The starting design is a 93-residue helical minibinder for an anti-sigma regulatory factor (a Ser/Thr protein kinase) from Allonocardiopsis opalescens. As modelled, it has no settled position on the target.

Target: MSNLALRNSDRLRHEADAAATFRGTIAAVPDARRWTRRMLAHAGVPADVADTALLLVSELAANAVRHTRSGEPGGRFRLRVRCAAGAVRVECDDQGGRDGARPRYTMSAPDAVGGRGLALVARLSAAYGHRTAPSGGTAHVELRWPAPSRT

Starting design: MVRFLKKLSKKEREEFVEEILESIDEEVIELLDKMMSKKNVDEKLFKQFRKLLSAYDDFVAELKASPGGSGKKLKRKQRAYRKAKKELEKRLR

Co-folded model of the target and the binder:
Amino acid sequence: MSNLALRNSDRLRHEADAAATFRGTIAAVPDARRWTRRMLAHAGVPADVADTALLLVSELAANAVRHTRSGEPGGRFRLRVRCAAGAVRVECDDQGGRDGARPRYTMSAPDAVGGRGLALVARLSAAYGHRTAPSGGTAHVELRWPAPSRT
Amino acid sequence: MVRFLKKLSKKEREEFVEEILESIDEEVIELLDKMMSKKNVDEKLFKQFRKLLSAYDDFVAELKASPGGSGKKLKRKQRAYRKAKKELEKRLR
């Protein structure tokens, strides 16, 4: 009986899935990084991967604040972190742009000549994406890392 | 700025500190944008930016914990942030 309960707890810890909402201000970006650091550390994400994720989270959150209604008075953004073996995905939900506004920046924009964030992402086996819906958008990053050799 | 904060109510100090942090935070985010737009980002530049973010987070945490804005610990954190920022700016020139 007790062994089965412990195994269920261990499975839940290995399938980490967490979310938090933050005020839509640049001053909240450090708080978002601290929260993300804790979630990644709890899930056992390697330190260099976690450091990369924190840089990307800073960009995701800043973009939400600067380029969407999340940055208006009372606005908010939400981070969602999902970890699995050898992979982590962070999503940033925003409140979307104004009607008639030009399309918002995406982190994976293929047109950018200075797309050095994309070059960094490719080097670190990462991917960006952004989805837009009438009620808001979601930007995401995924990071992967190889498992250590068993031999 | 420290003496100015002591003349405000607790609520007013917190609001003023948040406005100041937003200005400083914008500088950090602009540096991140500049790094992300470079054609080549080597591991040394990447490590320098992580050092800046750590120093910035420490300074922000200390500023929020001590809204009166006094003390040697806050000044140390501020100097560490400024030093890391200058070092990164030299690399991004």

Every structure and outcome here comes from computer prediction, and nothing is measured in a laboratory. All mutations are in the binder. Each variant is built on the best design so far and replaces it only by improving on it.

## Variant 1

I29 and M36, in the binder's second helix, have no assignable contacts. Would I29L/M36F be expected to bind less well than the starting design?

Result: No, comparable binding is predicted. Both positions stay hydrophobic, and the binder's placement stays uncertain.

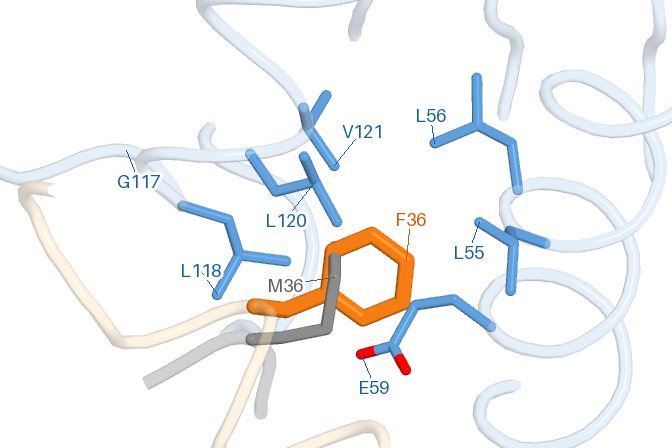
M36F near target L56, E59 and L120, with the old side chain gray, the new one orange and target residues blue. Each close-up shows one of several predicted models, with close polar atoms joined by dashes; the text follows the consensus of the predictions, so the two can differ.

## Variant 2

Binder V41, in a loop, and F46, in the third helix, also lack known partners. Would V41A/F46D be predicted to lose grip?

Result: Yes, its predicted grip loosens. No reliable contacts explain this, though both mutations remove hydrophobic surface.

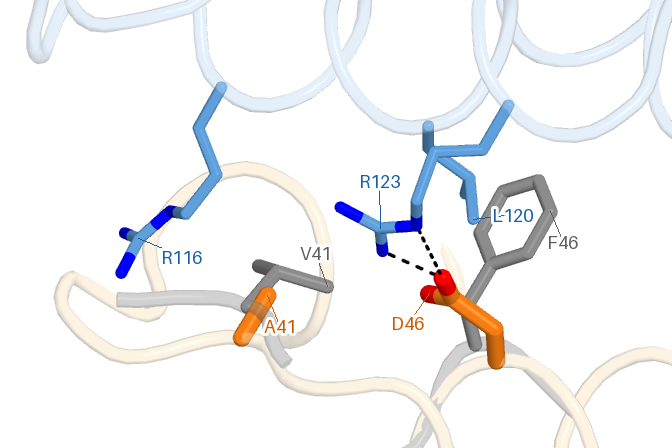
V41A/F46D near target R116, L120 and R123, with the old binder overlaid on the new pose.

## Variant 3

Binder S9, in a loop, has no defined contacts, like M36 and F46. Does S9N/M36F/F46I give the target a stronger predicted partner?

Result: Yes, a stronger one is predicted, and it becomes the best design so far. The binder now docks, with F36 against target L56, E59, L120 and V121. I46 grazes target L55, L120, R123 and L124, while N9 makes no lasting contact. The aromatic ring plausibly suits this largely hydrophobic patch, but M36F brought no gain alongside I29L, so the credit stays shared.

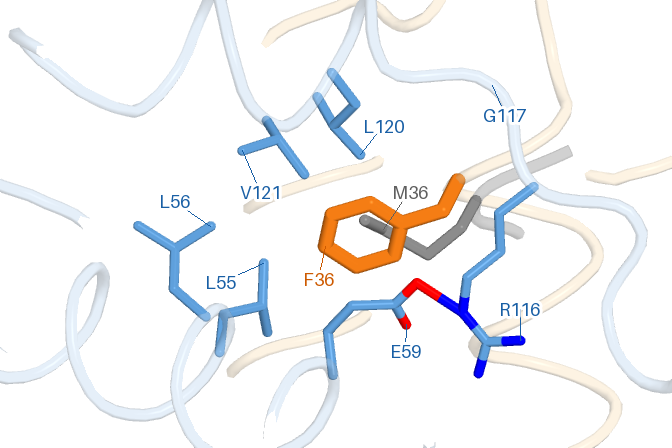
M36F among target L56, E59, L120 and V121.

## Variant 4

Binder K44, in the third helix, has no regular partner. Would K44A make a stronger or a weaker predicted candidate?

Result: Neither; it is predicted to be equivalent. Alanine makes no lasting contact either, suggesting that this side chain lies outside the interface.

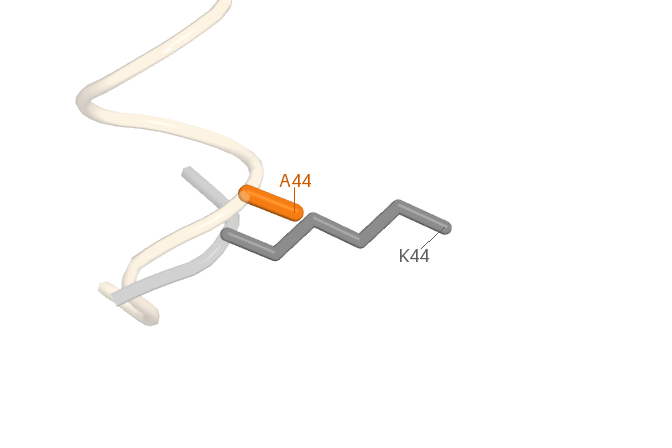
K44A, with no target residue close enough to draw.

## Variant 5

Binder E26, in the second helix, makes no consistent contact. Would E26L be expected to bind less well?

Result: Yes, weaker binding is predicted. The docking becomes uncertain, which the contacts do not explain.

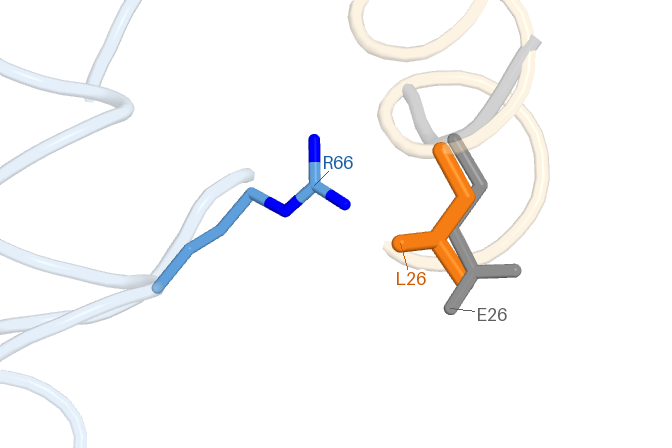
E26L near target R66.

## Variant 6

Binder I29 rests against target I26, A62 and R66, and L32 against target S58. In the third helix, D57 forms a salt bridge with target R33. Would I29A/L32S/D57S be expected to lose grip?

Result: Yes, its predicted grip loosens greatly, and the pose is lost. Shrinking two hydrophobic side chains and removing a charge pair could each contribute.

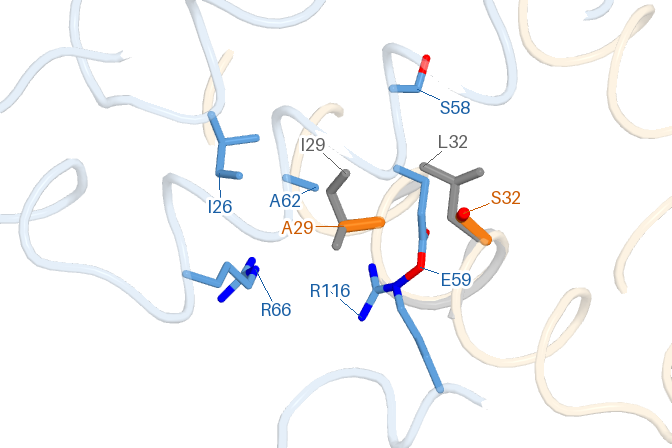
I29A and L32S, overlaid on the earlier pose, near target I26, S58, A62 and R66.

## Variant 7

Binder I46 brushes target L55, L120, R123 and L124. Does I46E give the target a stronger predicted partner?

Result: No, a much weaker one is predicted, with no dependable placement. Even with an arginine nearby, a carboxylate among three leucines is probably costly because it must give up water.

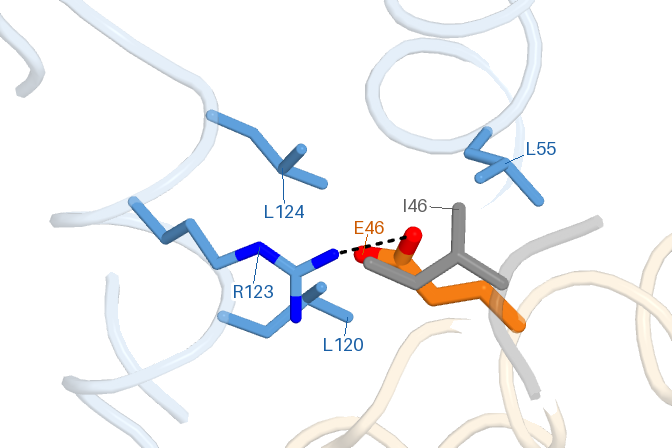
I46E near target L55, L120, R123 and L124.

## Variant 8

Binder E26 has no fixed partner, while L53, in the third helix, lies against target R33 and L55. Would E26S/L53R make a stronger or a weaker predicted candidate?

Result: Far weaker, the prediction suggests, and it no longer docks reliably. Arginine may be repelled by target R33, but E26 has already proved sensitive, so either mutation could matter.

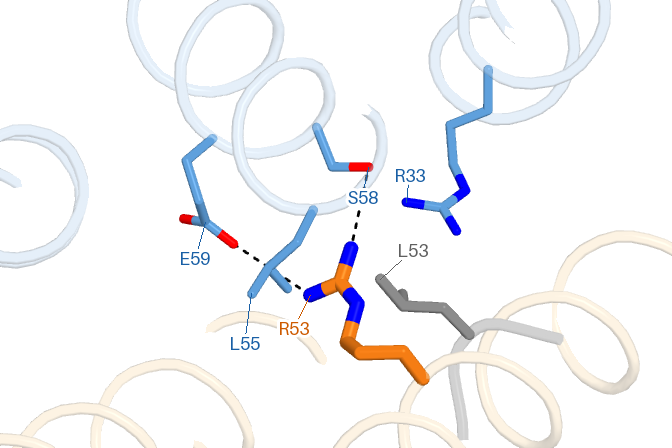
L53R near target R33 and L55.

## Variant 9

Binder M35, in the second helix, contacts target L55 and L120. V41 meets target L120 and makes a backbone hydrogen bond to R123, while I46 skims the same patch. Would M35I/V41E/I46Y be expected to bind less well?

Result: Yes, much weaker binding is predicted, and the placement is unresolved. Added branching, charge and bulk could each disturb the fit around target L120.

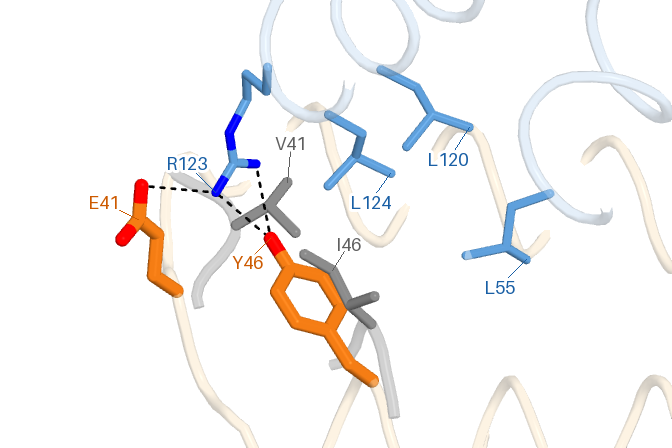
V41E and I46Y near target L55, L120, R123 and L124.

## Variant 10

Binder F36 nestles against target L56, E59, L120 and V121. Would F36Y be predicted to lose grip?

Result: Yes, its predicted grip loosens sharply, leaving no clear pose. Tyrosine adds only a hydroxyl, which suggests that the site lacks either room or a hydrogen-bond partner for it.

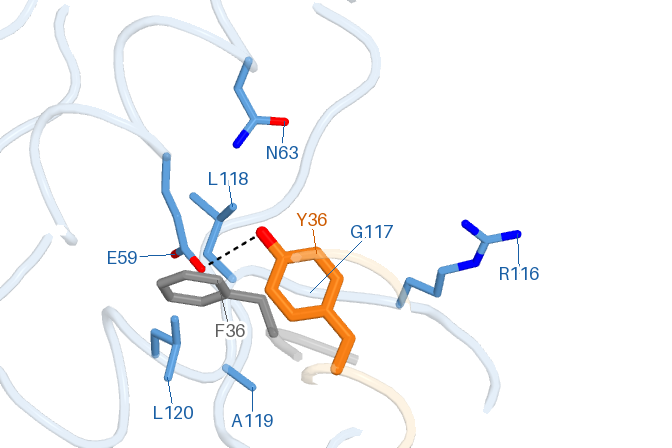
F36Y near target E59, G117 and L120.

## Variant 11

Binder I29 touches target I26, A62 and R66. K64, in the third helix, pairs with target D31 but lies near the similarly charged R34. Does I29F/K64I give the target a stronger predicted partner?

Result: No, a far weaker one is predicted, with uncertain docking. The ring may crowd its site, and isoleucine cannot form the salt bridge. The two effects cannot be separated here.

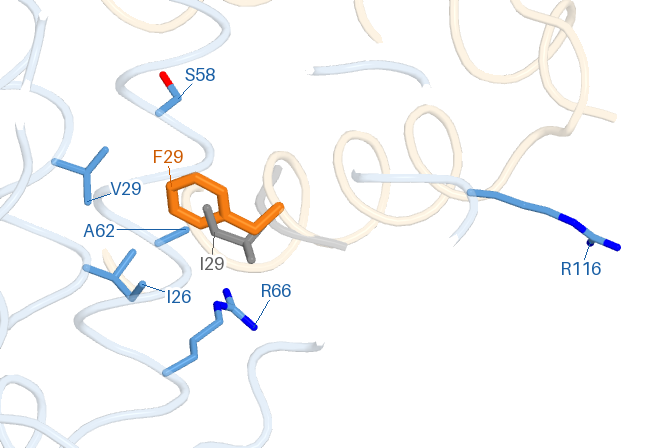
I29F near target I26, A62 and R66.

## Variant 12

Binder D33, in the second helix, sits near another acid, target E59. F36 occupies its hydrophobic patch, and D42, in the loop, grazes target R123. Would D33R/F36M/D42S make a stronger or a weaker predicted candidate?

Result: Weaker, by prediction, and without a settled pose. Any relief of repulsion at position 33 may be outweighed by losing the ring at 36, though no mutation is isolated.

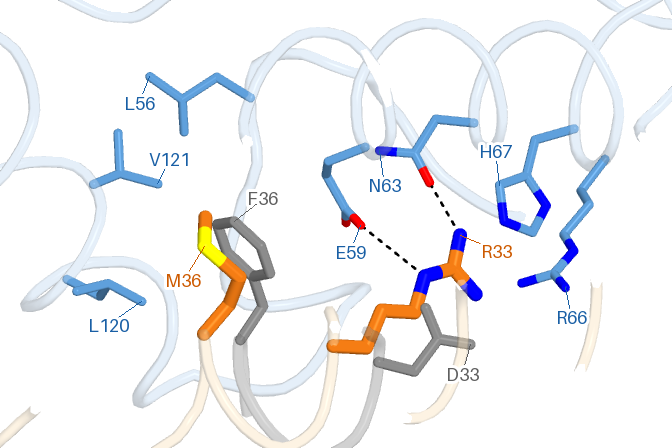
D33R and F36M near target L56, E59, R66 and L120.

## Variant 13

Binder L32 leans on target S58, and S54, in the third helix, has no persistent contact. Would L32M/S54K be expected to bind less well?

Result: No, much better binding is predicted, and this becomes the best design so far. M32 still meets target S58, and K54 finds no regular partner. Binder K64 gains a hydrogen bond to the backbone of target A27, and D33 is no longer close to target E59. Binder M35 and F36 lose touch with target L120 and L56, respectively. Flexible methionine may let the helix settle better, but the contacts do not clearly explain so large a gain.

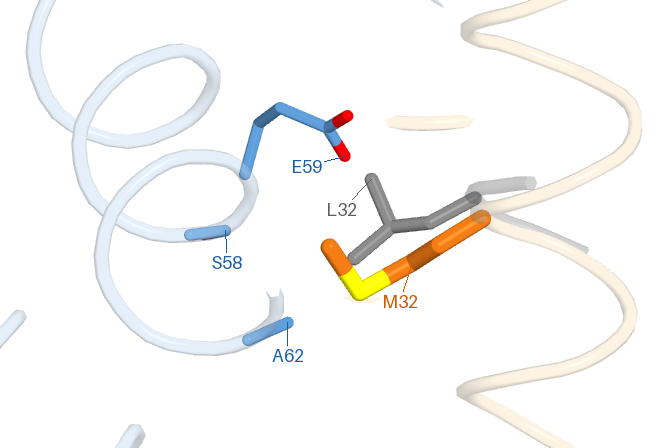
L32M near target S58, E59 and A62.

## Variant 14

Binder D25, in the second helix, touches target I26 and A27 and hydrogen-bonds to the A27 backbone. Would D25S be expected to lose grip?

Result: No, its predicted grip tightens, making it the best design so far. S25 keeps only the contact with target I26. Elsewhere, binder E18 gains a salt bridge with target R23, I29 reaches target A62, and M32 reaches target E59. Binder R50, D57 and K64 lose contacts with target L55, P30 and A27, respectively. A small, neutral side chain may sit more easily beside nonpolar I26, letting the helix shift.

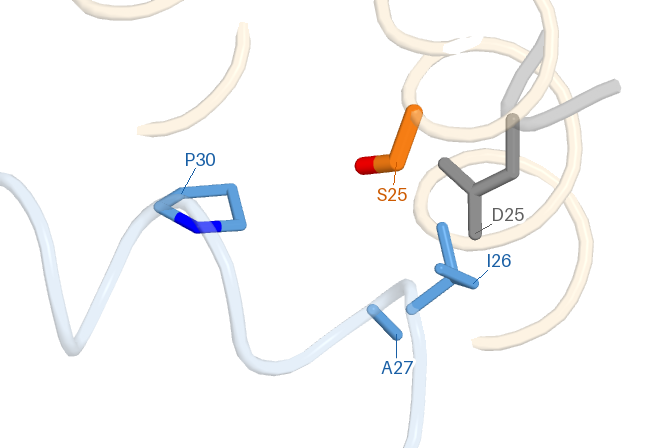
D25S near target I26, A27 and P30.

## Variant 15

Binder A61, in the third helix, has no lasting contact, and K64 pairs with target D31 near R34. Does A61E/K64R give the target a stronger predicted partner?

Result: No, an equivalent one is predicted. E61 gains no partner and R64 keeps the salt bridge, so either positive side chain appears to serve.

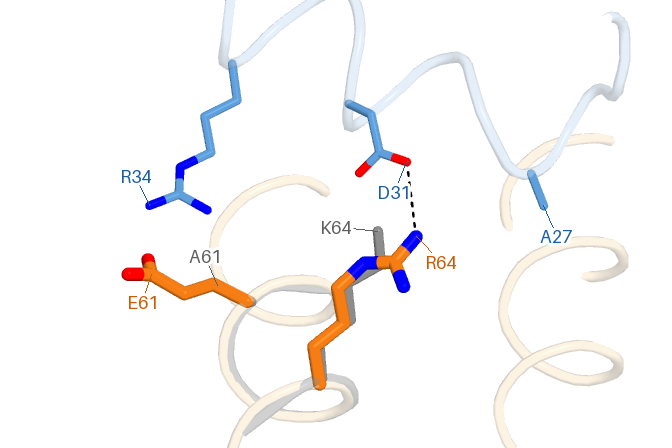
A61E/K64R near target A27, D31 and R34.

## Variant 16

Binder D57 now forms salt bridges with target R33 and R37. Would D57S make a stronger or a weaker predicted candidate?

Result: Much weaker, the prediction indicates, and the binder loses its defined position. Neutral serine cannot balance two arginines, so this charge pairing is probably an anchor.

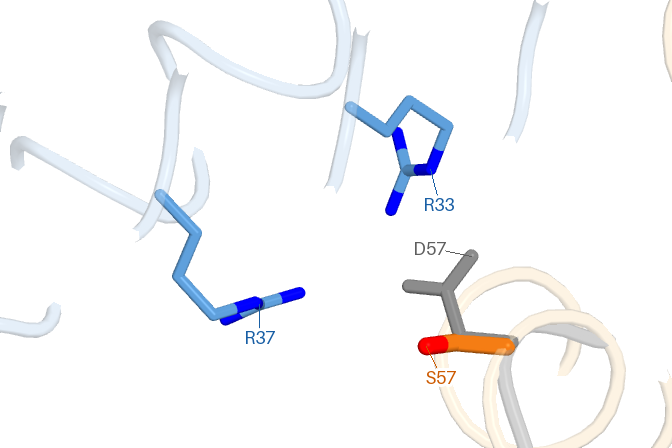
D57S, overlaid on the earlier pose, near target R33 and R37.

## Variant 17

Binder L21, in the second helix, brushes target A27. R50, in the third, touches target D51 and hydrogen-bonds to T52, while K64 pairs with target D31. Would L21I/R50A/K64R be expected to bind less well?

Result: Yes, weaker binding is predicted. I21 rests on target A27. R64 keeps its salt bridge and hydrogen-bonds to the A27 backbone, but nears positive target R23. A50 still touches target D51 but loses the bond to T52. Binder E22 and I46 gain contacts, while M35, F36 and E43 lose links to target L120, G117 and R123, respectively. Since K64R was tolerated alongside A61E, R50A is a plausible cause, though L21I cannot be excluded.

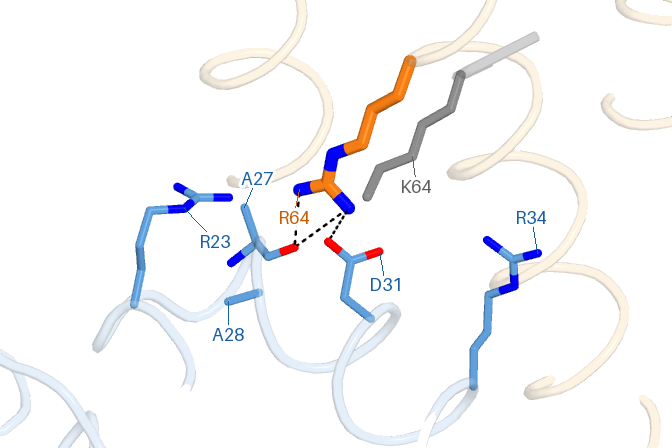
K64R near target R23, A27, D31 and R34.

## Variant 18

Binder E18, in the second helix, pairs with target R23. D42 grazes target R123, and V60, in the third helix, rests on target P30. Would E18D/D42L/V60I be predicted to lose grip?

Result: Yes, its predicted grip loosens greatly, and the docking becomes unreliable. Aspartate may be too short to reach target R23, although the lost charge at 42 or extra bulk at 60 could also matter.

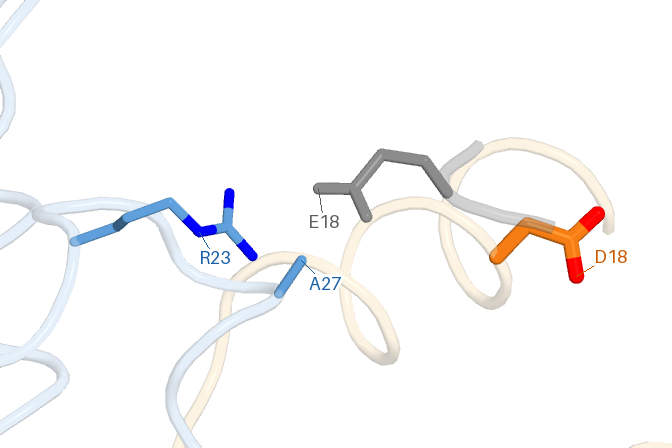
E18D, overlaid on the earlier pose, near target R23 and A27.

## What the predictions favor

The best design overall is variant 14, carrying S9N/D25S/L32M/M36F/F46I/S54K. It has a confidently modelled interface and is predicted to bind far better than the starting design.

Final design: MVRFLKKLNKKEREEFVEEILESISEEVIELMDKMFSKKNVDEKLIKQFRKLLKAYDDFVAELKASPGGSGKKLKRKQRAYRKAKKELEKRLR

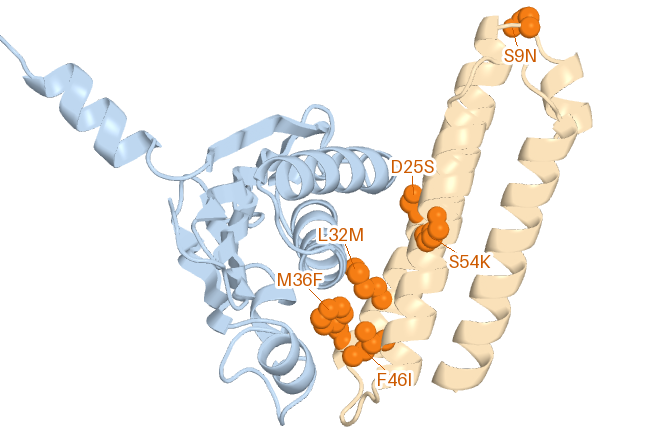
The final complex, with the target pale blue, the binder pale orange and side chains that differ from the start as orange spheres.

The predictions favor a hydrophobic center on target L55, L56, L120 and V121. Binder F36 supplies the aromatic ring and a backbone hydrogen bond to target G117, flanked by M35, V41, F49 and L53. Along the second helix, they favor small, neutral S25 beside target I26, aliphatic I29 against target A62, and M32 against target S58 and E59, although the effect of M32 is never separated from that of K54.

Around this center, they favor complementary charges, most clearly binder D57 facing target R33 and R37. Binder E18, D33 and E43 pair with target R23, R66 and R123, respectively. Lysine or arginine at binder position 64 meets target D31, and binder R50 hydrogen-bonds to target T52.

Single mutations argue against tyrosine at binder position 36, glutamate at 46, serine at 57 and leucine at 26. Less certainly, combined mutations argue against alanine or phenylalanine at 29, and against charge at 41 or 53.